A phenylalanine on one of the target's helices lay at the heart of this site, where a tryptophan, an alanine and an isoleucine of the starting binder gathered around it. The target was an HTH arsR-type domain-containing protein from Spirochaetota, and the binder a 66-residue minibinder with two helices. All structures were computer models, and every effect on binding was predicted from them rather than measured.

Target sequence: MDTIDMTADAGLKSRIREIKNRFTQVRCNEVQQLLNTMANPVRFHILCALRVQPFTVTELVEISEANISNVSQQLKMMWMAGYLAKEKKGKQAYYRLASDRIDRIVGFLEDLFPENRQEECGCED

Starting binder: SNNSSSSDWEFWKEASAFIAAMAYLLEQLQKAIENGDEEEVEKILEMMEEVAKAFKEFMKAFMKKS

## Variant 1

The I19->M, E38->Q, E42->D variant showed greatly reduced predicted binding. Binder I19 had sat among target L35, M38, A39 and F44, while E38 and E42 had touched target I16 and L12. A flexible methionine may have filled that hydrophobic patch poorly, but no reliable pose emerged and no edit could be singled out.

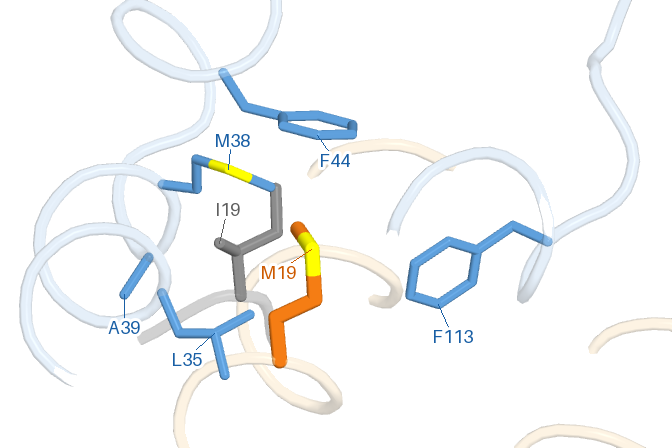
I19->M beside target L35, M38, A39 and F44, with the old side chain gray, the new one orange and target residues blue. The close-ups each come from a single predicted structure, whose polar contacts are dashed; the discussion ignores those that don't recur across predictions.

## Variant 2

All told, the W12->F, A15->Q, S16->Y variant was predicted to bind far more weakly than the start, with no trustworthy pose. Binder W12 had lain against target P41, F44, H45 and C48 and hydrogen-bonded to H45, which phenylalanine's side chain cannot do. The larger residues at 15 and 16 may also have crowded target F44 and the A39–P41 turn.

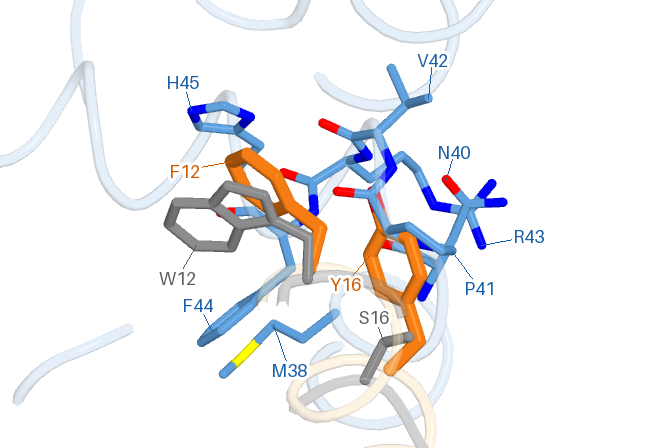
W12->F and S16->Y near target N40, P41, F44 and H45, overlaid on the earlier design's pose.

## Variant 3

Predicted engagement by the L26->H, E27->P, E49->F variant waned sharply, leaving its placement uncertain. Histidine brought polarity where binder L26 had met target F23, V31, Q32 and L35. Proline probably distorted the helix where the E27 backbone had hydrogen-bonded to target Q32. Either could have outweighed any benefit of an aromatic ring near target F113.

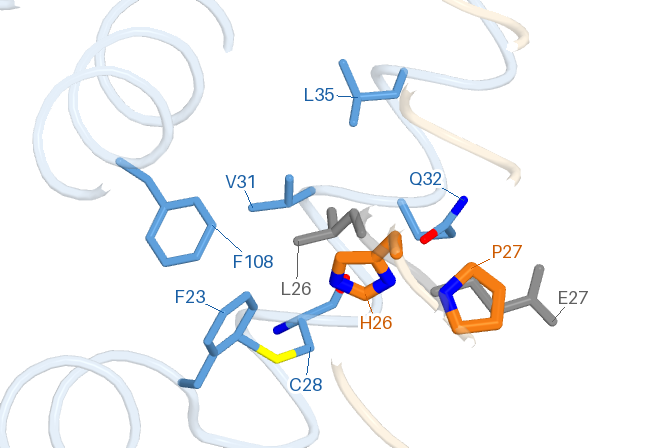
L26->H and E27->P near target F23, V31, Q32 and L35, overlaid on the earlier design's pose.

## Variant 4

Computed for S16->A: much weaker binding than the start. Binder S16 had nestled against target A39, N40 and P41, and removing only its hydroxyl left no dependable pose. The turn may prefer a small polar neighbor, although the serine had shown no hydrogen bond that would explain so large a loss.

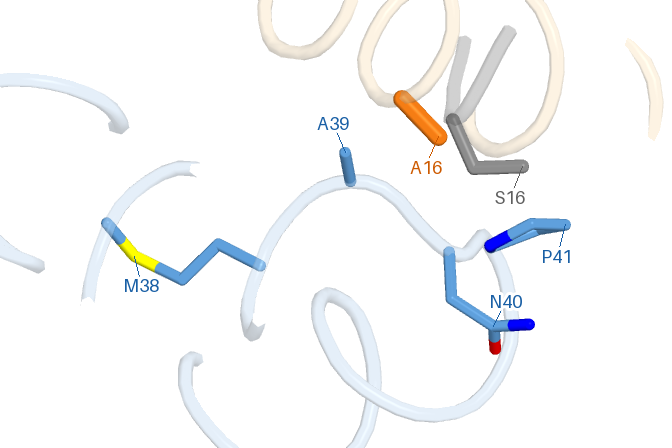
S16->A beside target A39, N40 and P41.

## Variant 5

The S16->G, Y24->H, E49->K variant showed far lower predicted binding and could not be placed with confidence. Binder Y24 had made no lasting target contact, and lysine at 49 should have relieved a like-charge pairing with target E115. Given the alanine result, losing the serine was a plausible cause, especially as glycine also loosens helices.

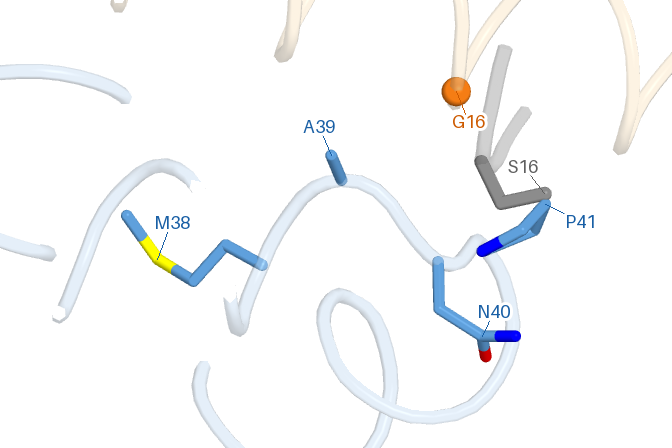
S16->G beside target A39, N40 and P41.

## Variant 6

Overall, the I19->F variant was predicted to bind more strongly than the start, and it became the best design so far. Binder F19 kept the contacts with target M38, A39 and F44, gave up L35 and reached E120. A broad, rigid ring probably covered this hydrophobic patch better than isoleucine had.

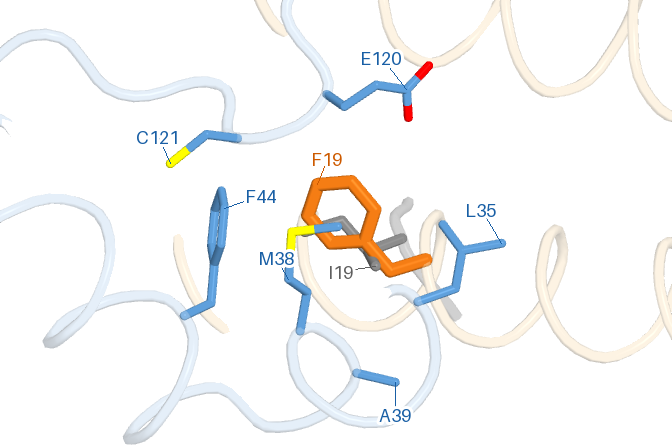
I19->F among target L35, M38, A39, F44 and E120.

## Variant 7

Modelled engagement by the L29->F, V41->M, E42->R variant remained about level with the best design so far, so the edits were not kept. Binder residue 29 moved from target F23 to target I19, M41 stayed on target I16, and R42 added a salt bridge to target D9. Meanwhile binder L26 lost target V31 and Q32, which may have offset the gains.

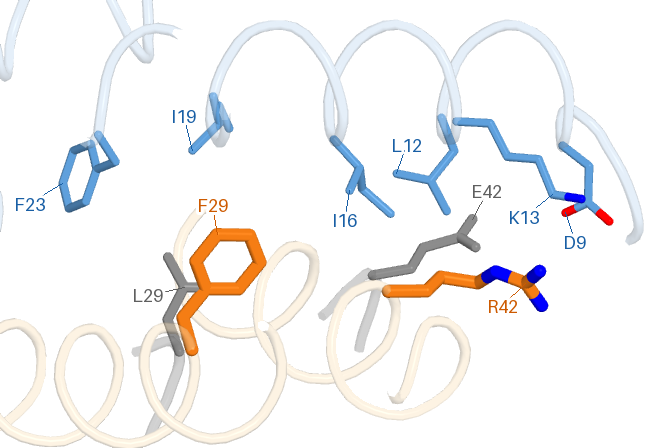
E42->R and L29->F near target D9, L12, I19 and F23.

## Variant 8

Computed for W12->Q, L45->E, E46->L: far weaker binding, with no credible pose. Glutamine removed the binder's large ring from target P41, F44, H45 and C48. Glutamate put a charge where binder L45 had met the nonpolar target I19 and F113. Both were plausible causes, whereas binder E46 had had no regular partner on the target.

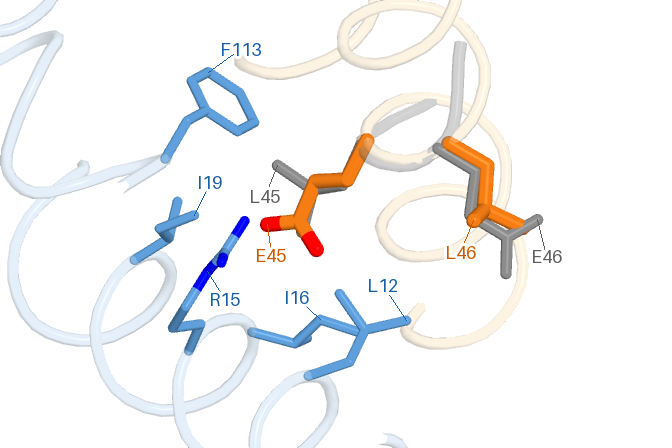
L45->E and E46->L near target R15, I19 and F113, overlaid on the earlier design's pose.

## Variant 9

The L26->I, L45->I, K53->A variant showed improved predicted binding, and all three edits were carried forward. Binder residue 26 kept target F23 and V31 and exchanged Q32 for C28. Residue 45 kept target I19 and exchanged F113 for I16, while 53 stayed off the interface. Binder M48 also reached target F23, and E49 formed a salt bridge with target R15. The isoleucines may have reseated the helices while preserving hydrophobic contact, though neither was tested alone.

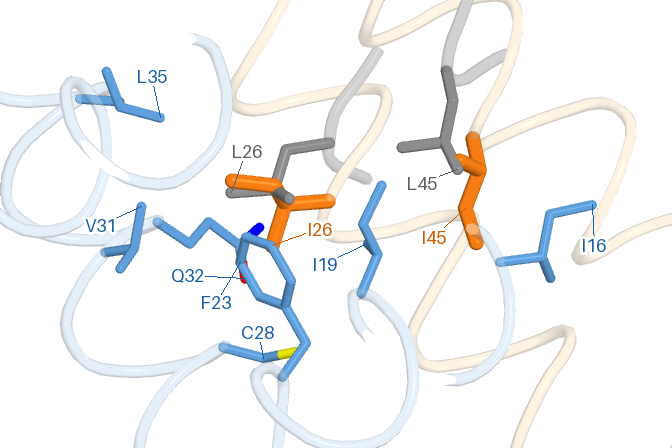
L26->I and L45->I near target I16, I19, F23, C28 and V31.

## Variant 10

All told, the K56->Y variant was predicted to bind far more weakly than the best design so far. Binder K56 had hydrogen-bonded to the backbone of target P114 and rested against E115, which tyrosine only grazed. Binder M48 and E49 also lost target F113. A flexible, positive side chain seemed better suited to this acidic loop.

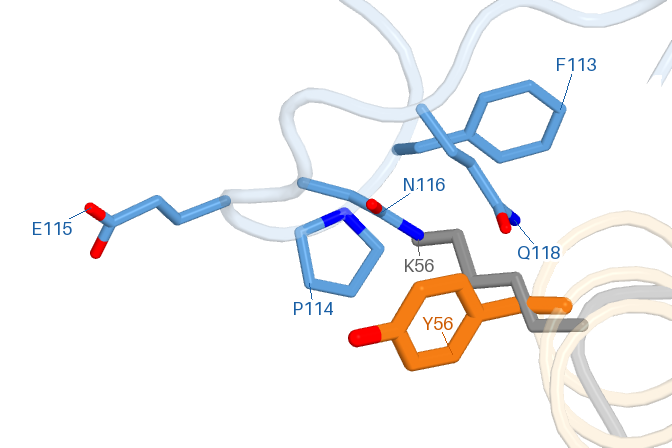
K56->Y beside target F113, P114 and E115.

## Variant 11

Predicted engagement by the A15->S, A23->G, A52->P variant waned. Binder S15 still met target F44, but G23 merely brushed target Q32 and L35, where alanine had packed against L35. P52 lost target F113, as did binder E49. Glycine and proline both tend to destabilize helices, which may have compounded these losses.

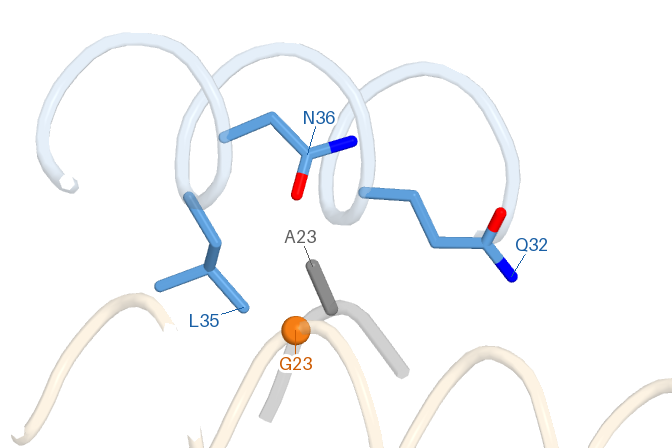
A23->G beside target Q32, L35 and N36.

## Variant 12

Computed for L29->K, E38->K, E49->N: much weaker binding and an unresolved pose. Lysine put a charge where binder L29 had touched target F23. Binder E38 and E49 had formed salt bridges with target K20 and R15, and the edits reversed one charge and removed the other. Together they probably clashed with this basic, partly hydrophobic face.

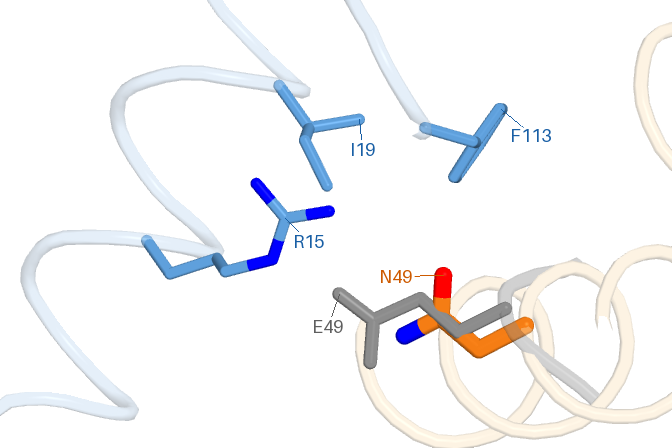
E49->N near target R15, I19 and F113, overlaid on the earlier design's pose.

## Variant 13

The W12->Y, E27->Q, K60->I variant showed reduced predicted binding. Binder Y12 kept tryptophan's partners, including the hydrogen bond to target H45. Residue 27 still only skimmed target Q32, and 60 made no persistent contact. The losses lay elsewhere, as binder M48, A52 and K56 left target F23, F113 and E115, respectively.

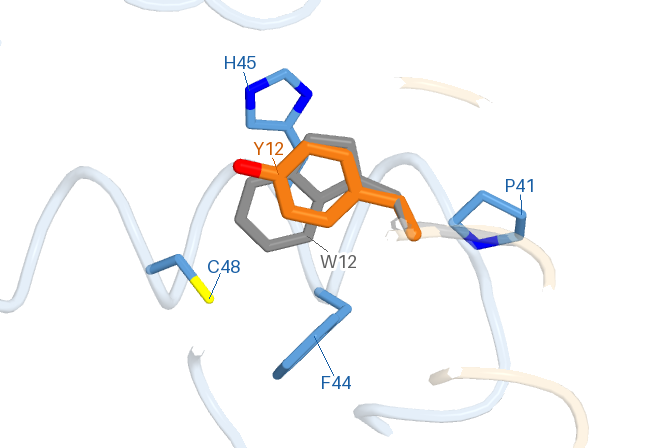
W12->Y against target P41, F44, H45 and C48.

## Variant 14

On its own, K60->I was predicted to bind more weakly than the best design so far, so it may have accounted for the previous decline. Neither side chain consistently touched the target, yet binder M48 again lost target F23. The contacts offered no direct explanation, though lysine's charge might have suited the target's acidic tail from a distance.

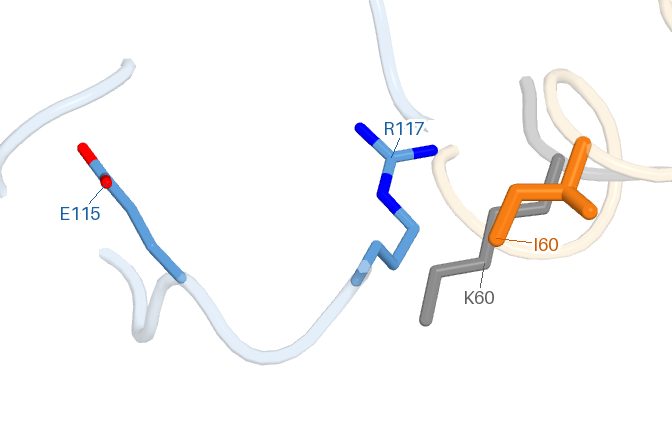
K60->I with target E115 and R117.

## Variant 15

Predicted engagement by the L29->F, F55->M, M63->A variant intensified, making it the best design so far. Binder F29 extended leucine's contact with target F23 to K20 and C28. M55 lightly touched target L35 and L109, and A63 target R51. Binder E42 gained a salt bridge to target K13, and M59 reached target V106. Because L29->F had brought no net gain in variant 7, the benefit may have depended on the residues around it.

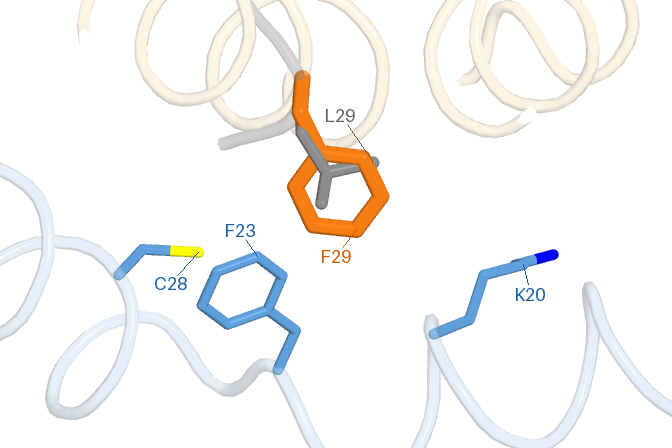
L29->F against target K20, F23 and C28.

## Variant 16

Computed for W12->Y: essentially unaltered binding, so tryptophan was retained. Binder Y12 still lay against target P41, F44, H45 and C48, but without the hydrogen bond to H45. This suggested that aromatic packing mattered more here than that bond.

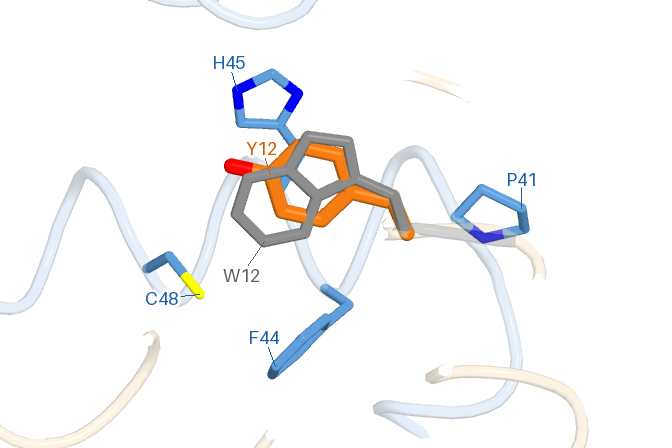
W12->Y beside target P41, F44, H45 and C48.

## Variant 17

The S4->G variant showed much the same predicted binding as the best design so far and was not adopted. Position 4, in the binder's N-terminal loop, stayed clear of the target with either residue. Binder E42 lost its salt bridge to target K13, and F62 traded target V106 for M38, at no evident net cost.

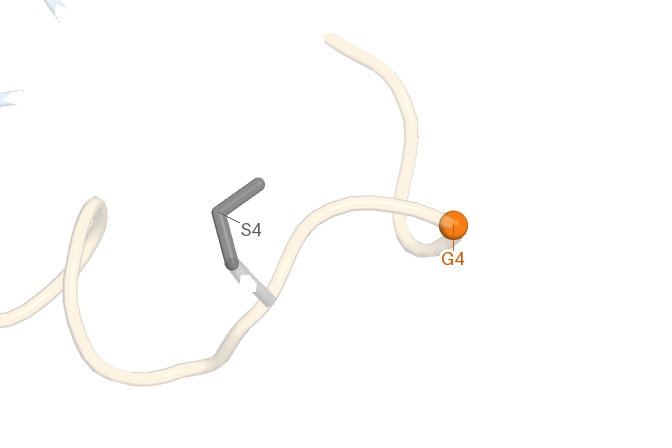
S4->G with the old binder overlaid on the new pose and no target residue close enough to draw.

## The final design

Variant 15 was the best overall, with a confidently modelled interface and far stronger predicted binding than the start. It carried I19->F, L26->I, L29->F, L45->I, K53->A, F55->M and M63->A.

Final binder: SNNSSSSDWEFWKEASAFFAAMAYLIEQFQKAIENGDEEEVEKIIEMMEEVAAAMKEFMKAFAKKS

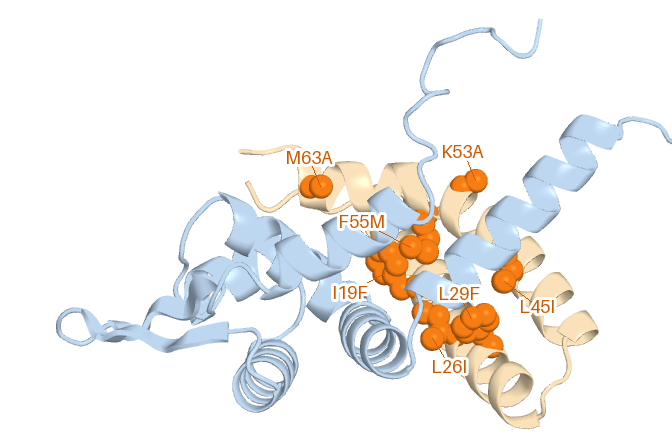
The final complex, with the target pale blue, the binder pale orange and side chains that differ from the start as orange spheres.

## What the target wants

The predictions favored aromatic cover around target F44, from tryptophan or tyrosine at binder position 12 and phenylalanine at 19, with serine kept at 16 against the A39–P41 turn. Binder F62 also met target F44, along with L47, C48, R51, I102 and V106, but was never varied.

They also favored hydrophobic side chains at binder 26, 29, 45 and 48, facing target I16, I19, F23, C28 and V31, with M48 and A52 against target F113. Around these, the best model paired binder E38, E42 and E49 with target K20, K13 and R15, although the K13 bridge appeared dispensable. Lysine was preferred at binder 56, beside target E115, and at 60.

The clearest edits to avoid were S16->A, K56->Y and K60->I, each predicted to weaken binding alone. On the less certain evidence of combined edits, the predictions also disfavored polar or charged residues at binder 26, 29 and 45, loss of the ring at 12, loss of the glutamates at 38 and 49, and glycine or proline within the helices.